User: The target is the flagellar basal body rod protein FlgB from Buchnera aphidicola.

Target sequence: MFVFGFEQQLQMKQEILNLRSLEEELIASNIANVNTKNYKSRHINFTNELNKIKLKNSTKEMFLESKKTSDKHFSFNIQNNMVQPSIYISNSNVDQNGNTVNMNQERMKFVKNSLKYQEEIALLNKEIKNINLVI

Starting minibinder: SARDEFIALAAQAAREIREEGDDGLGLSLYSPDASPREIARKLYRSIKAFMRDPEKHPGFPPQFVPLLPIFYPSLDEDFSPDDD

Backbone model:
């Protein structure tokens, strides 16, 4: 197994974990501003951002494979440009204070993301531990 | 109680994650036989452990420490030994 293949998969898992950490921060900010006049809740489309991460890592894998076969490709520069997740602002269901925070939705999102964050951390640590035992 | 409300919310979250098949990351660390309620109780204990000693239990980003009591003020009040 090539070192680049493992390092690429580890980097992808780190990017996914960072995405979930950002989602937790956005949820916390929305909750902290539930009573803030004119506040618009902030979100990421987790599925879309996850797909960007998967596409970036798939293209990088193809680029490395192409180098083995002497093929040249410009997708490496595209990967470097897709570093930051897109954050969007909700303008739906505005209350009397101009605020769009839905507390029940934020609580559910927080609990779901908390479950997945802990699972992803535990899986990452287990994979690192398994590699060290094999090596 | 606030504990019971959190457990119900977390059980619903675990159930929805299983039903959605999700974004390629599921609840695979839990036994297939673990109920959503059992998963929710484990999460509850993890949050309490994190709030007591974040450095020993790094299950959340550290910047969440001051925000968790605001989001779940009743969880702060439920630090009794009866959790076990």
């Amino acid at each position: 197994m090539f070192v680049f293949g493992f390092e690429q998969q580890l980097q992808m898992k780190q990017e996914i974990l960072n995405l979930r950490s950002l989602e937790e921060e956005l949820i916390a900010s929305n909750i902290a501003n539930v009573n803030t006049k004119n506040y618009k809740s902030r979100h990421i489309n987790f599925t879309n951002e996850l797909n960007k991460i998967k596409l970036k890592n798939s293209t990088k894998e193809m680029f490395l494979e192409s180098k083995k076969t002497s093929d040249k490709h410009f997708s490496f520069n595209i990967q470097n440009n897709m570093v930051q997740p897109s954050i969007y602002i909700s303008n739906s269901n505005v209350d009397q204070n101009g605020n769009t925070v839905n507390m029940n939705q934020e609580r559910m999102k927080f609990v779901k993301n908390s479950l997945k964050y802990q699972e992803e951390i535990a899986l990452l640590n287990k994979e690192i531990k398994n590699i060290n035992l094999v090596i | 109680s606030a504990r019971d409300e959190f457990i119900a919310l977390a059980a619903q979250a675990a159930r929805e994650i299983r039903e959605e098949g999700d974004d390629g990351l599921g609840l695979s660390l839990y036994s297939p036989d673990a109920s959503p309620r059992e998963i929710a109780r484990k999460l509850y204990r993890s949050i309490k452990a994190f709030m007591r000693d974040p450095e020993k239990h790094p299950g959340f980003p550290p910047q969440f420490v001051p925000l968790l009591p605001i989001f779940y003020p009743s969880l702060d009040e439920d630090f009794s030994p009866d959790d076990d």

All structures and binding changes discussed here are computed predictions, not measurements.

What's the binding outcome of the binder mutations E77P and S80N?

Reply: No meaningful shift is predicted. Neither loop position holds a steady contact with the target, before or after, which probably explains the indifference. The starting design remains the incumbent, the one each variant is built on and compared with.

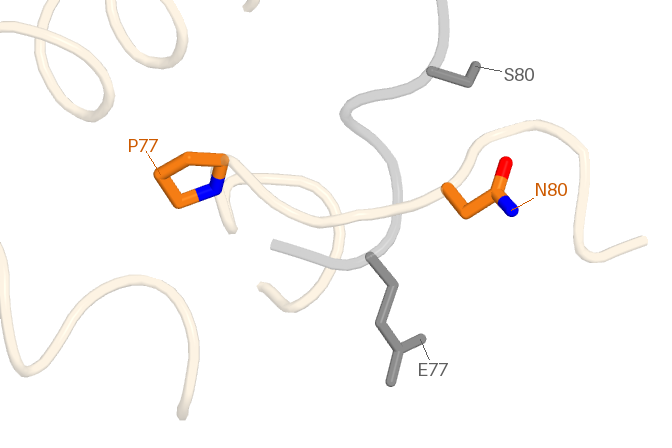
E77P and S80N, with the old binder overlaid on the new pose, old side chains gray and new ones orange; target residues, otherwise blue, are too distant to appear. Throughout, dashed lines are the polar contacts of just the one model drawn; the description keeps to bonds found in a majority of the models.

User: Are A13G and F64Y tolerated without loss of affinity?

Reply: Yes, with predicted affinity unchanged. In helix 3, Y64 still rests against target E24 and F110 and adds a hydrogen bond to E24. In helix 1, glycine gives up A13's packing against target V111 and K112. A gain and a loss may cancel, or both may be minor. The incumbent stays.

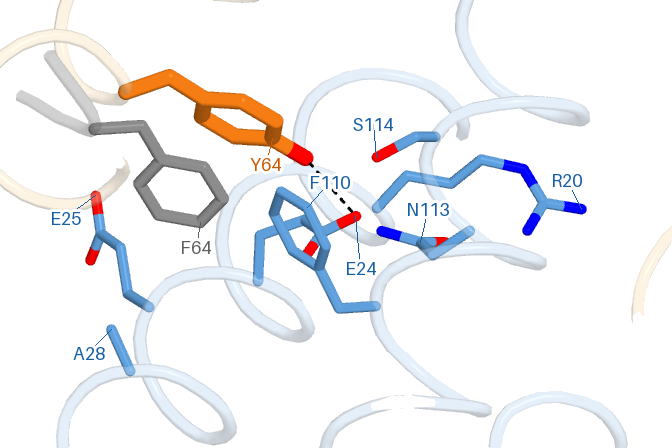
F64Y among target residues including E24, E25, A28 and F110.

User: Would you keep the variant with L25R, S46T and Q63H, or drop it?

Reply: Either way; modelled binding doesn't shift, so it isn't adopted. Loop residue L25 lies against target E120, whereas arginine only grazes K116 and E119. Position 46 in helix 2 stays marginal to target Q118, and H63 in helix 3 settles against target S21.

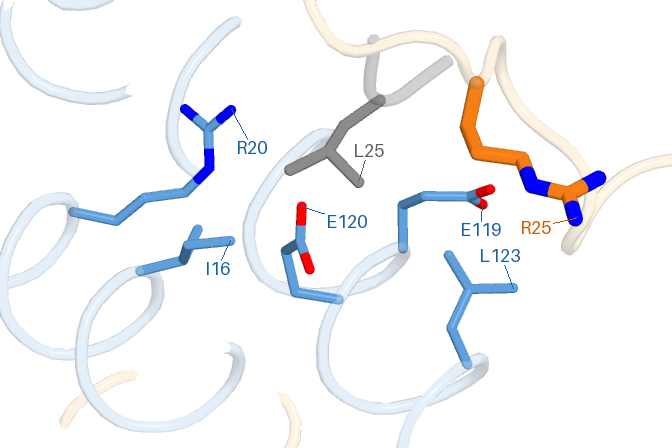
L25R with target I16, R20, E119, E120 and L123.

User: What do R3E, Q63H and L68F do to the binder's affinity for the target?

Reply: They raise the predicted affinity, and this variant becomes the incumbent. Where Q63 only skims the surface, histidine's ring lies against target E24 and E25. F68, also in helix 3, retains leucine's contact with target F110, now as an aromatic pair, and nearby binder I70 gains contact with target I31. Position 3 in helix 1 has no lasting partner. A better seated helix 3 is plausible, but no single mutation can take the credit.

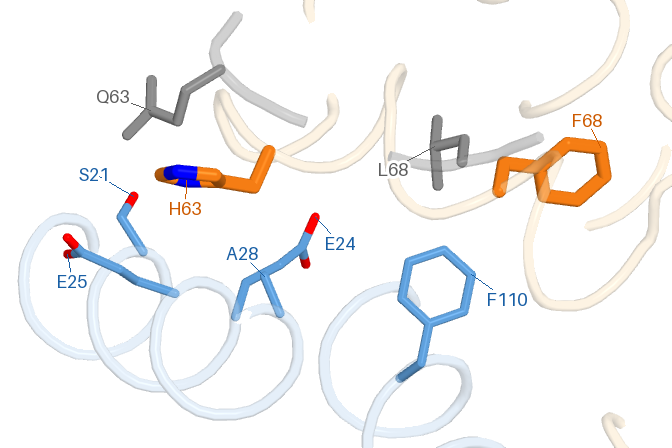
Q63H and L68F with target S21, E24, E25, A28 and F110.

User: What's the binding outcome of L27Y with Y72N?

Reply: No real change is expected, and the incumbent stands. Unlike L27, tyrosine reaches from its loop to target E119, E120 and L123, hydrogen bonding to R20 and E120. In another loop, the shorter N72 largely lets go of target R107, which may offset those additions.

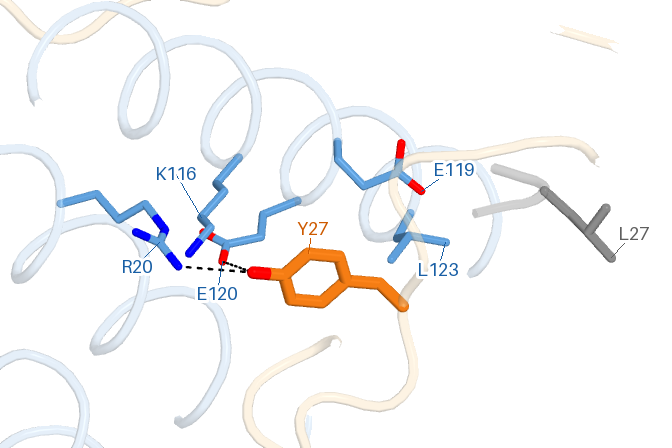
L27Y, with the old binder overlaid on the new pose, beside target R20, K116, E119, E120 and L123.

User: Can the binder take E16T and L67Q without losing affinity?

Reply: No, predicted affinity falls. In helix 1, E16 forms a salt bridge with target K112 that short, neutral threonine cannot make. In helix 3, L67 nestles among target E24, I27, A28, I31 and F110, while glutamine retains only A28. A polar amide probably suits this largely hydrophobic patch poorly, though either mutation could be responsible.

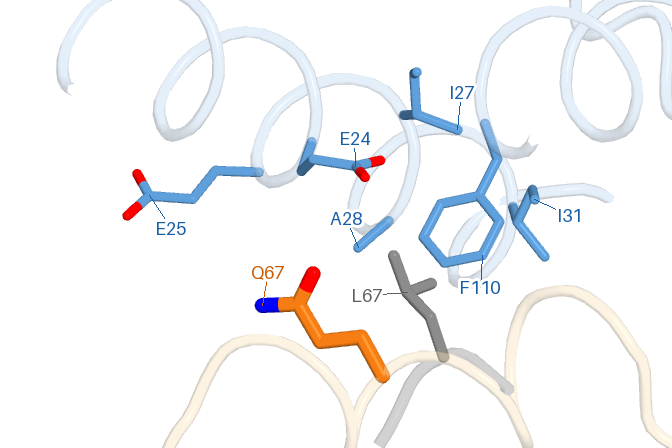
L67Q with target E24, E25, I27, A28, I31 and F110.

User: Would you keep or drop E16V with G26I?

Reply: Drop it; computed binding suffers. Valine also removes the salt bridge to target K112, and loop position 26 only brushes target E119 with either residue. Two setbacks involving E16 suggest its charge matters, although replacing a flexible glycine could also strain the loop.

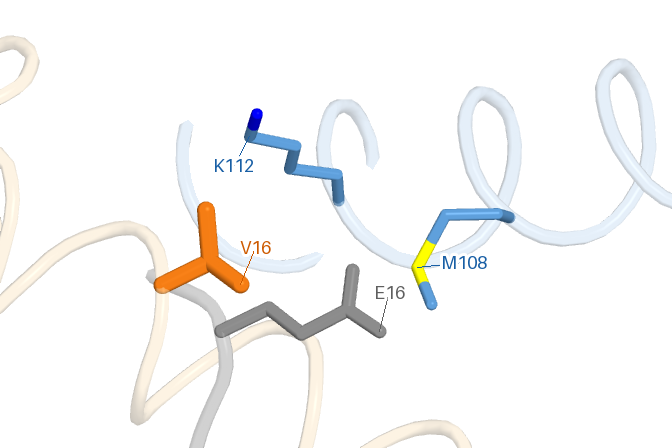
E16V with target M108 and K112.

User: What do I17L and F71L do to affinity?

Reply: Nothing meaningful; predicted affinity holds steady, and neither is carried forward. L17 in helix 1 preserves the packing against target K112, L115 and K116. L71 in helix 3 covers less surface than phenylalanine, but retains target I31, R107 and F110 and adds a backbone hydrogen bond to R107. Both sites appear to accept another sizeable hydrophobic residue.

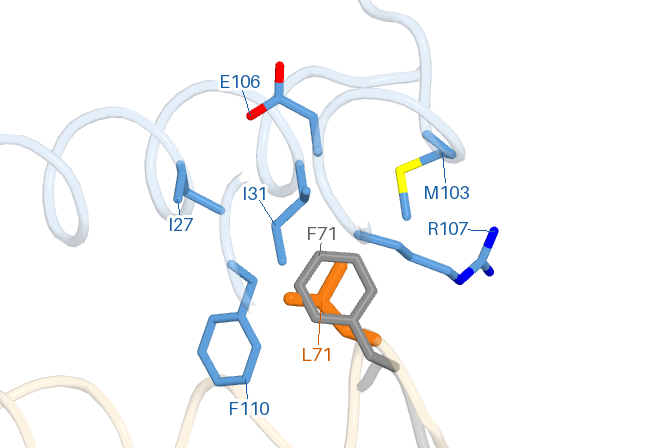
F71L among target residues including I31, R107 and F110.

User: How does binding come out with A14G and E20V?

Reply: A large reduction is predicted. Valine erases E20's salt bridge with target K112 and finds no replacement contact. Position 14 hardly meets target L115 in either form, but glycine may destabilize helix 1, which holds both mutations. New salt bridges from binder D23 to target R20 and K116 apparently don't compensate.

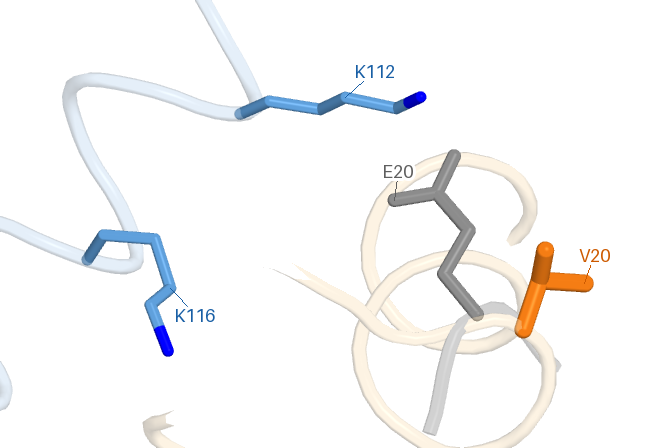
E20V with target K112 and K116.

User: Are I17V and F60M tolerated without loss of affinity?

Reply: No, affinity is lost in the prediction. The smaller V17 still meets target K112 and K116 but no longer L115, which both isoleucine and leucine reach. In a loop, M60 keeps phenylalanine's contact with target Q118 but loses S114. Thinner packing at either site could explain the decline.

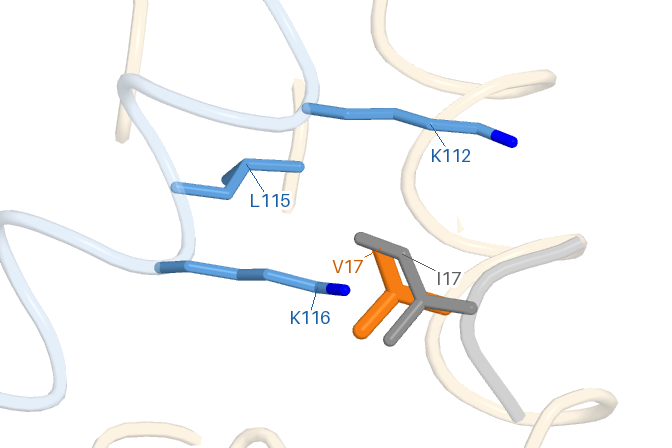
I17V with target K112, L115 and K116.

User: Is F6L with Y30T one to keep or drop?

Reply: Either way; expected binding is about the same, so the incumbent remains. Position 6 in helix 1 only skims target V111 with either side chain. Loop residue Y30 lightly touches target L115 and Q118, while threonine leans on E119. Neither aromatic ring seems essential in this background.

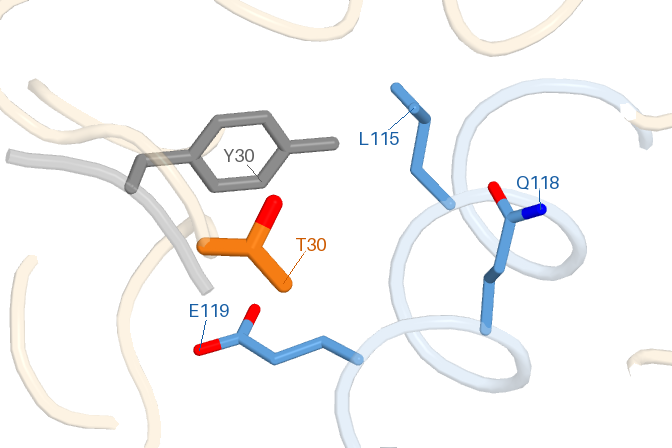
Y30T with target L115, Q118 and E119.

User: What do A10Q and D23L do to affinity?

Reply: They lower predicted affinity sharply. In helix 1, A10 just reaches target V111 and L115, and glutamine presses against V111. In the loop, leucine loses D23's faint contact with target K116. These local changes hardly explain so large a drop. Glutamine might crowd the helix against the target, or the negative charge near K116 might be missed.

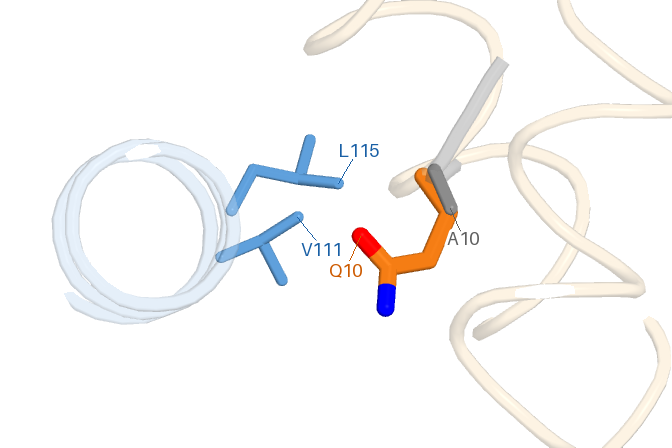
A10Q with target V111 and L115.

User: What's the binding outcome of L25R and S46T on the incumbent?

Reply: A predicted improvement, making this the new incumbent. Their own contacts don't explain it: before and after, position 25 grazes target E119 and position 46 grazes target Q118. Elsewhere, binder H63 gains hydrogen bonds to target S21 and E25, and binder F60 meets target Y117. The same pair with Q63H is neutral on the starting design, so its effect seems to depend on the surrounding sequence.

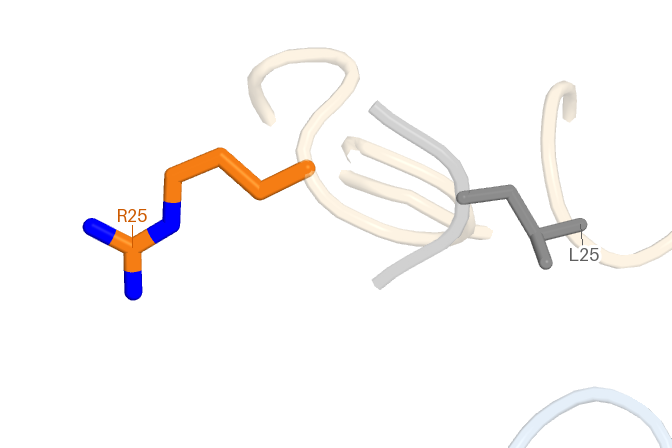
L25R, with the old binder overlaid on the new pose and no target residue near enough to draw.

User: Does affinity survive I17K and I70V?

Reply: No, predicted affinity drops steeply. In the incumbent, I17 sits against target K112, L115 and K116, and I70 in helix 3 against target A28 and I31. The variant cannot be placed reliably on the target, so its contacts are unknown. Repulsion between K17 and the target's lysines is a reasonable suspect, and the shorter V70 may contribute.

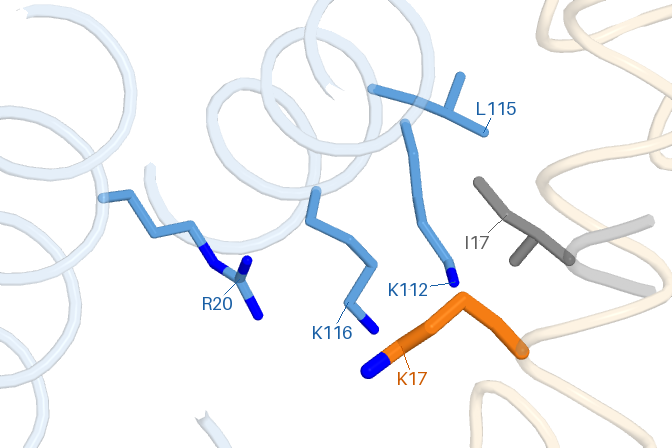
I17K with target R20, K112, L115 and K116.

User: Would you keep F60A with F71Q, or drop it?

Reply: Drop it; modelled binding suffers badly. F60 covers target S114, Y117 and Q118, whereas alanine scarcely reaches Y117. F71 spans target E24, I27, A28, I31 and F110, whereas glutamine only brushes F110. Since leucine is tolerated at 71, hydrophobic bulk probably matters more there than aromaticity, though this variant cannot separate the two losses.

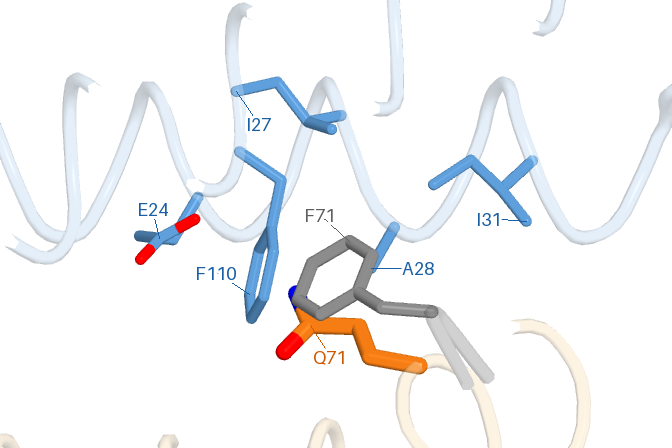
F71Q with target E24, I27, A28, I31 and F110.

User: What do P69R and S80N do to affinity?

Reply: They raise it in the prediction, and both join the incumbent. Neither position 69 in helix 3 nor loop position 80 steadily touches the target, before or after, so any effect is presumably indirect. Helix 3 contacts do shift: binder L67 gains target F110, and binder F71 trades target I27 and A28 for R107 and V111. Replacing proline may relax the helix, but P69R is never tested alone.

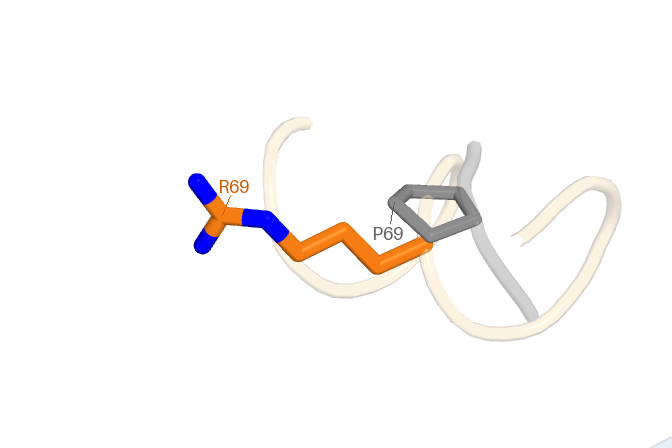
P69R, with no target residue close enough to show.

User: What's the binding outcome of R37E and A40G?

Reply: No meaningful shift is computed, and the incumbent stays. Both helix 2 positions lack a stable target contact in either form, which may be why even a charge reversal passes unnoticed.

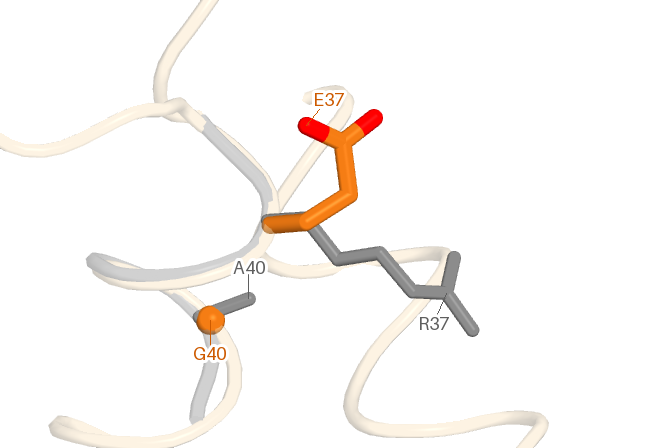
R37E and A40G, with no target residue within drawing range.

User: Which design comes out best overall?

Reply: The one carrying R3E, L25R, S46T, Q63H, L68F, P69R and S80N. It is predicted to bind far better than the starting design, with a confidently modelled interface.

Final sequence: SAEDEFIALAAQAAREIREEGDDGRGLSLYSPDASPREIARKLYRTIKAFMRDPEKHPGFPPHFVPLFRIFYPSLDEDFNPDDD

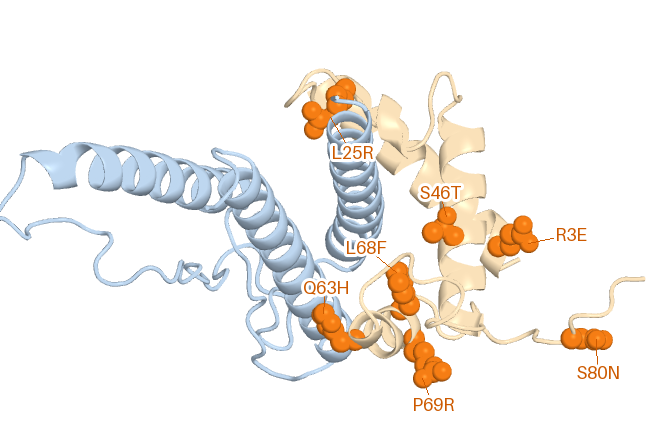
The whole final complex, with the target pale blue, the binder pale orange and side chains that differ from the start as orange spheres.

User: What does this target want from a binder?

Reply: The predictions favor hydrophobic packing bordered by acidic residues, although mutations made together leave each position's role an inference. In helix 1, they favor E16 and E20 facing target K112, with E20 also reaching K116, and isoleucine or leucine at 17 to reach target L115. Alanine looks the safer choice at 10 and 14.

In helix 3, they favor hydrophobic side chains at 67, 68, 70 and 71 over the target surface around A28, I31 and F110, with histidine at 63 beside target E25. Loop position 60 appears to want a large aromatic residue against target S114, Y117 and Q118.

The predictions argue against removing the helix 1 salt bridges, placing a positive charge at 17, shrinking 17 or 60, or putting glutamine at 67 or 71. They also reward some changes with little or no direct contact, including a pair that looks neutral in another background.